Side-chain choices in a minibinder for a DUF2267 protein

The starting design is a helical minibinder of 75 residues, modelled against a DUF2267 domain-containing protein from Streptomycetaceae.

Target: MVATGFSSFDTMVDKANRLLKEIEEAYGWPKERRKQSYAALRSVLHHLRDRLPVDEAVQFGAQLPTLLRGVYYDGWRPAHTPVKMNSEEFFRRVRADFPYAIEGDTEQLVRTVLQALERHVSEGEWNDLKARLPSSLASVMP

Starting design: MEFTEEEKAELEEVAQFLKVYGSDEMVEAVKRRVAKDPFNGYLLAYSLAIYVYRRMINEEFDGETDEEELRKLLQ

Two binder helices face the target. Helix 1 sets F17, V20 and Y21 against a hydrophobic patch around target F9 and M12, while binder E10 and E13 meet target R69 and T66. Helix 3 runs from F39, beside target W76, through Y46, I50 and Y53 to F61, beside target K35. All structures and binding effects here come from computation, not experiment. Each mutant is made from and compared with the current lead, initially this design.

1. E13N+F39L is predicted to impair binding severely. The shorter asparagine still touches target M12 but loses the hydrogen bond to T66. Leucine gives up the phenyl ring's contacts with target V54, V58, W76 and P78. Either loss could be responsible.

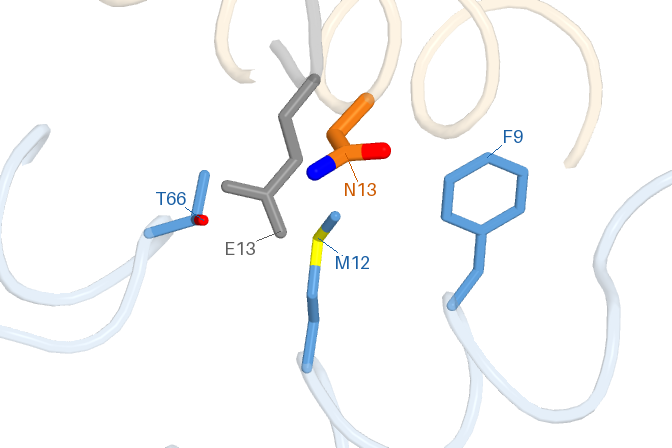
E13N beside target F9, M12 and T66, with the old side chain gray, the new one orange and target residues blue. Here and below, any dashes link polar atoms that lie close in one sampled model; a bond that most other predictions lack is treated as absent in the text.

2. L43Y+E60M also greatly impairs predicted binding. Leucine rests against target Y73 and W76, whereas the larger, more polar tyrosine only grazes Y73. Binder position 60 makes no lasting contact in either form, so L43Y is the likelier cause.

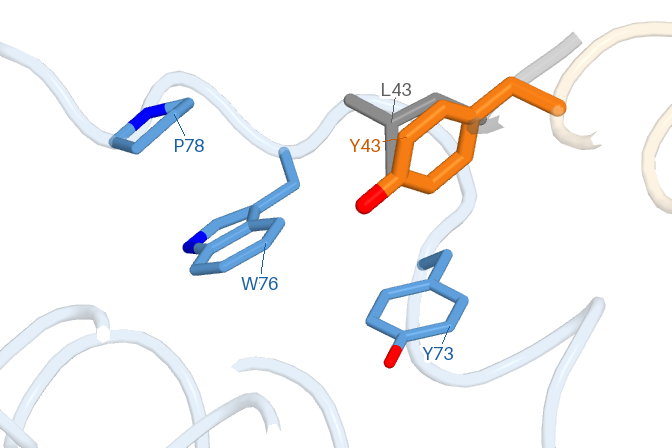
L43Y with target Y73, W76 and P78.

3. With I50E+F61R, binding is predicted to suffer badly, and no reliable bound arrangement emerges. Charges replace the hydrophobic groups that met target G70, V71, D74 and K35. Repulsion is plausible, since glutamate would lie near target D74 and arginine near K35.

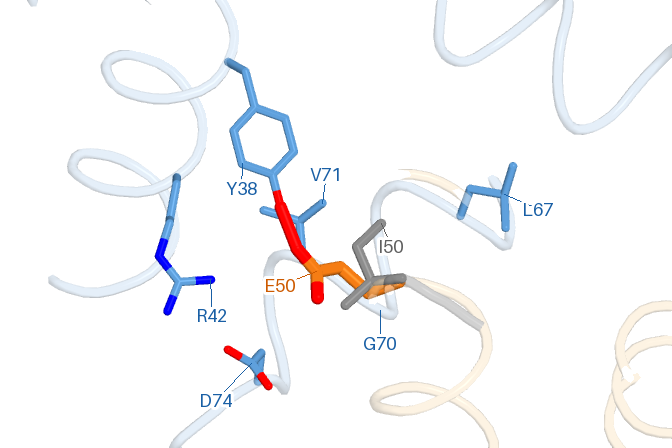
I50E among target Y38, G70, V71 and D74.

4. Y46W alone is predicted to impair binding sharply. Tryptophan still covers target G70 and Y73 and reaches T66 and L67, but the tyrosine's hydrogen bond to target R69 disappears. Binder E13 also loses hold of target M12 and T66. The larger ring's new contacts apparently cannot repay these losses.

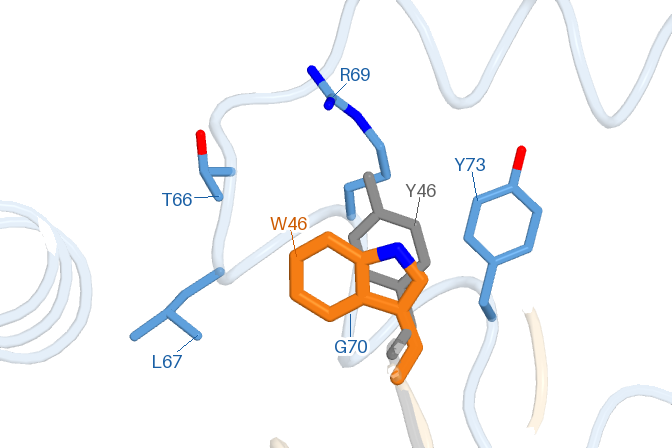
Y46W with target T66, L67, R69, G70 and Y73.

5. S47N+D66N leaves predicted binding about the same. Serine only brushes target D74, while asparagine hydrogen bonds to the backbone of target G75; binder position 66 stays off the interface. An added hydrogen bond need not help, since polar groups must shed water to form it. Neither replacement is kept.

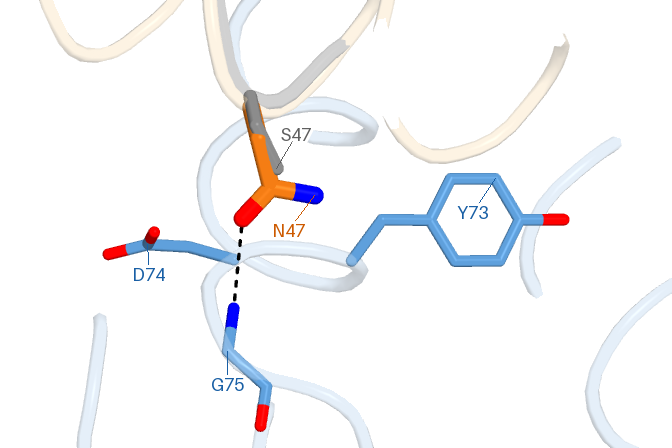
S47N beside target Y73, D74 and G75.

6. For F61Y+G63Q, the prediction is a large loss of binding. Tyrosine does not keep phenylalanine's contact with target K35, and binder Y21 loses its hydrogen bond to target D10. Binder position 63 has no stable contact either way, though replacing its glycine could restrict the loop.

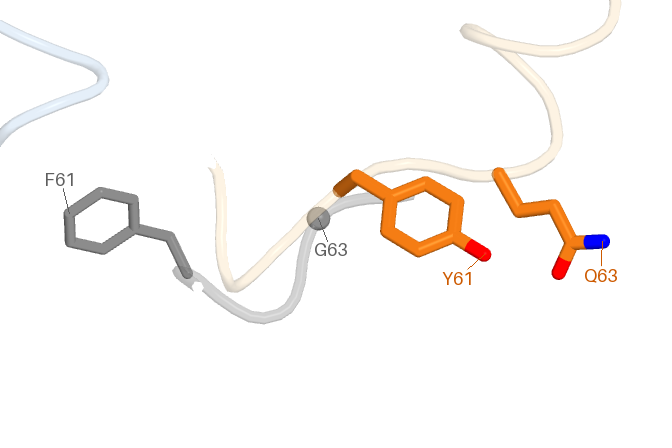
F61Y+G63Q, with the old binder laid onto the new pose and no target residue near enough to draw.

7. R54I+F61D is predicted to impair binding heavily, leaving the binder's placement uncertain. It removes the arginine lying against target Y38 and the ring lying against K35. Small, charged aspartate is probably a poor substitute for that ring, but the two effects cannot be separated.

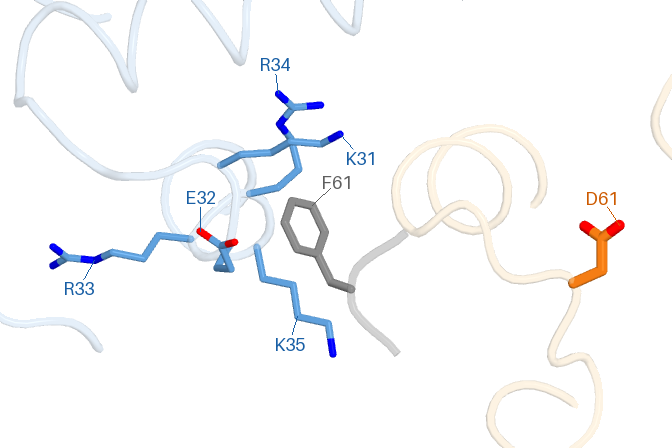
F61D laid onto the earlier design's pose, near target K31, E32, R34 and K35.

8. E7I+I50A is predicted to improve binding. Alanine keeps contact with target G70 and V71 but releases D74, which now hydrogen bonds to binder S47. A smaller side chain may let helix 3 settle more comfortably here. Binder position 7 merely loses a glancing contact with target V58. Both replacements pass into the current lead.

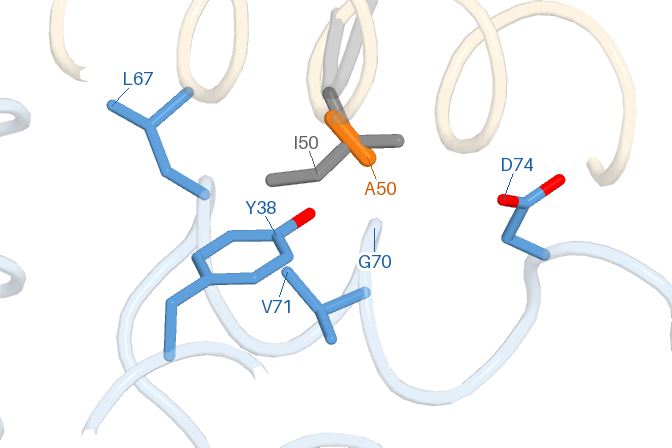
I50A among target Y38, G70, V71 and D74.

9. I57L makes little difference to predicted binding. Isoleucine touches target R34, K35 and Y38, while leucine retains only Y38. Similar hydrophobic bulk seems sufficient despite the different branching. The current lead keeps isoleucine.

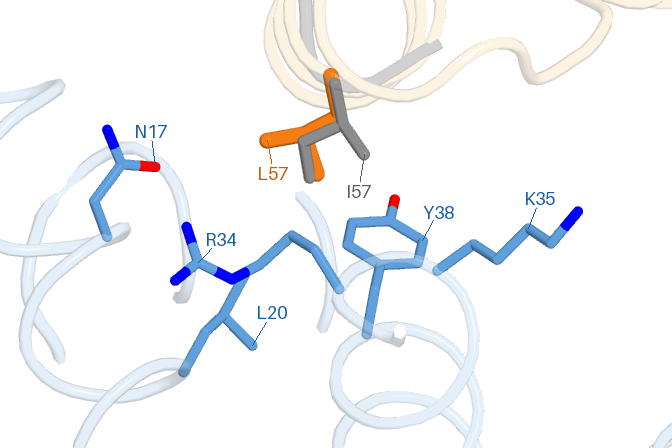
I57L with target R34, K35 and Y38.

10. Predicted binding is impaired by E10D+S47Q. Aspartate preserves the salt bridge to target R69. Glutamine still touches target D74, but trades serine's hydrogen bond with it for one to the backbone of target Y73. That trade or the acid's shorter reach may account for the decline.

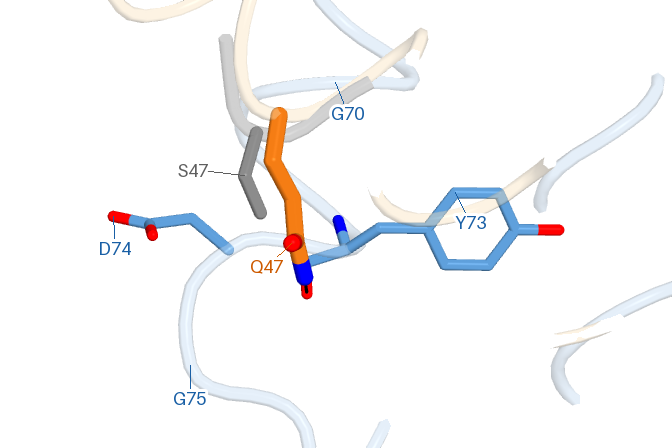
S47Q beside target Y73, D74 and G75.

11. L43Y+F61N brings a steep fall in predicted binding. This time tyrosine maintains the contacts with target Y73 and W76, although binder S47 loses target D74. Asparagine abandons target K31, E32 and R34, whose side-chain carbons can offer a phenyl ring a nonpolar surface despite their charged tips.

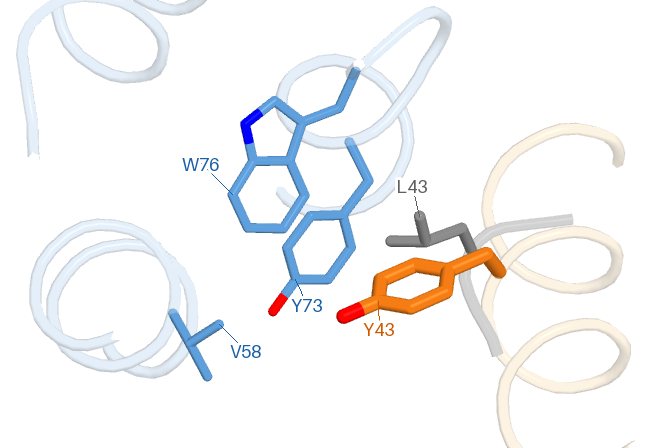
L43Y with target V58, Y73 and W76.

12. D62G improves predicted binding. Aspartate hardly reaches target K35, whereas glycine hydrogen bonds to it through the binder backbone. Glycine allows backbone angles that other residues resist, which probably helps the loop make this bond. Binder E13 also regains its hydrogen bond to target T66. This mutant becomes the current lead.

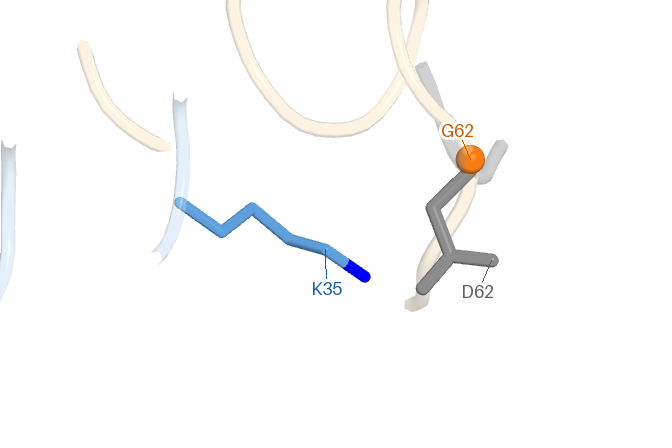
D62G beside target K35.

13. E10K+A50R is expected to impair binding drastically, and no dependable complex is modelled. Lysine puts a positive charge where glutamate paired with target R69. Arginine brings a long chain to the spot where alanine fits against target G70 and D74. Repulsion and crowding are reasonable suspects.

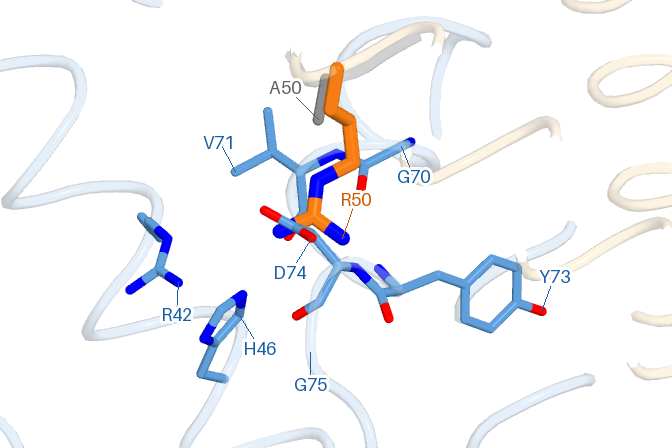
A50R laid onto the earlier design's pose, near target R42, G70, V71 and D74.

14. Y53R+R54P gives far weaker predicted binding, again without a trustworthy placement. In the current lead, tyrosine contacts target A16, L20, Y38 and L67 and hydrogen bonds to N17. Binder R54 hydrogen bonds to target Y38 and forms a salt bridge with D74. Both side chains are now gone, and proline may also distort helix 3.

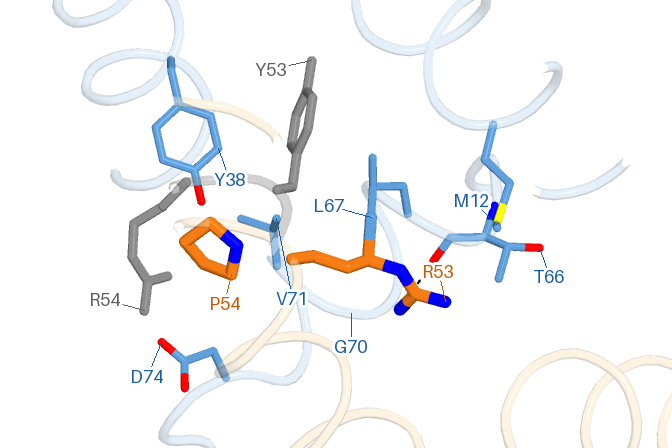
Y53R+R54P with target Y38, L67, V71 and D74.

15. With F3L+I7Q, binding is predicted to improve. Binder position 3 has no regular contact before or after, and glutamine adds only a faint one with target V58. Elsewhere, binder V14 meets target T66 and binder L43 meets P78, while binder E10 rests against target R69 without its salt bridge. These shifts do not clearly explain the gain. Both replacements join the current lead.

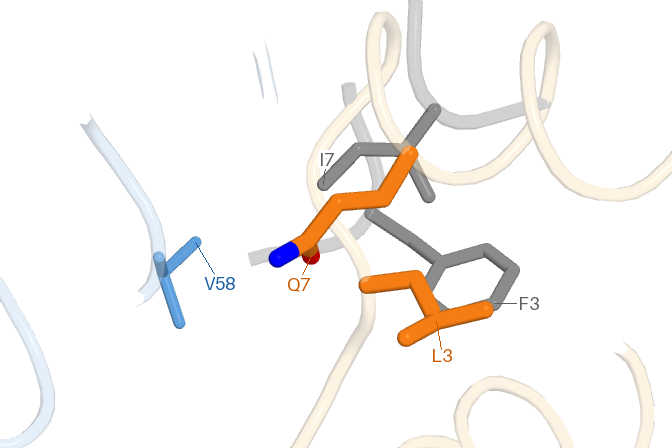
F3L+I7Q with target V58.

16. F17Y+Y46V is predicted to impair binding. The new tyrosine preserves contacts with target F9, M12 and L67. Valine, however, reaches only target G70, losing Y73 and the hydrogen bond to R69. The contacts point to Y46V, though it is not tested alone.

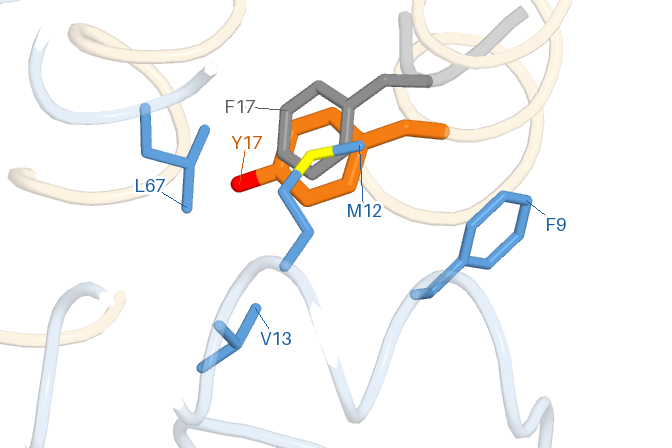
F17Y among target F9, M12, V13 and L67.

17. On its own, E10V impairs predicted binding. Glutamate lies along target R69, which the short, uncharged valine scarcely touches, and binder E13 and V14 lose their interactions with target T66. Length and negative charge both seem useful beside this arginine.

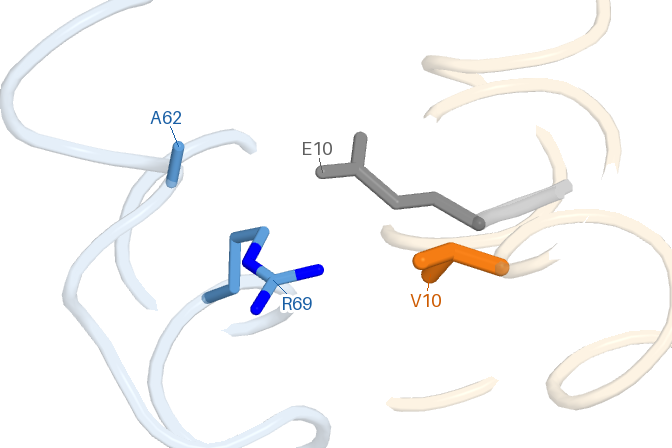
E10V near target A62 and R69.

18. Q16E+A50G lowers the expected binding strength. Glutamate contacts target F9 as glutamine does, but brings a charge to a hydrophobic patch. Glycine replaces alanine's contacts at target G70 and D74 with light touches on Y38, G70 and V71, and binder S47 loses its hydrogen bond to target D74. Alanine's methyl group may fill useful space.

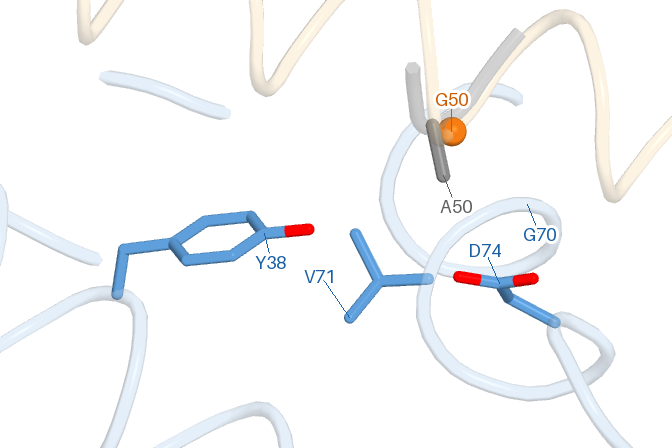
A50G with target Y38, G70, V71 and D74.

The best design overall is mutant 15. It carries F3L+E7Q+I50A+D62G relative to the start and is predicted to bind far better, with a confidently modelled interface.

Final design: MELTEEQKAELEEVAQFLKVYGSDEMVEAVKRRVAKDPFNGYLLAYSLAAYVYRRMINEEFGGETDEEELRKLLQ

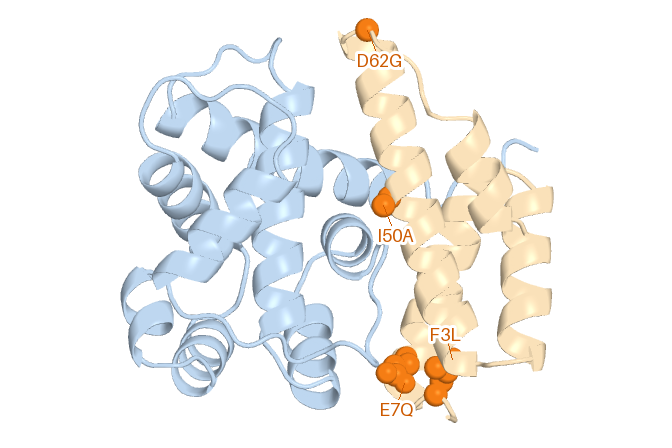
The final complex, with the target pale blue, the binder pale orange and side chains that differ from the start as orange spheres.

The predictions favor a binder whose helix 3 offers hydrophobic F39 and L43 to the surface around target W76, and tyrosines at 46 and 53 that combine ring contacts with hydrogen bonds. Between them, small side chains seem best: serine at 47 to bond with target D74, and alanine at 50 against target G70. Binder R54 pairs with target D74, position 57 accepts isoleucine or leucine, and phenylalanine at 61 followed by glycine suits the target stretch from K31 to K35. On helix 1, the favored pattern is glutamates at 10 and 13 facing target R69 and T66, with F17, V20 and Y21 covering target F9.

The predictions argue against tryptophan or valine at binder position 46, tyrosine at 43, charge or glycine at 50, proline within helix 3, and giving up binder E10 or F61. The evidence is most direct for D62G and against Y46W and E10V, since most other preferences rest on paired replacements or contacts alone.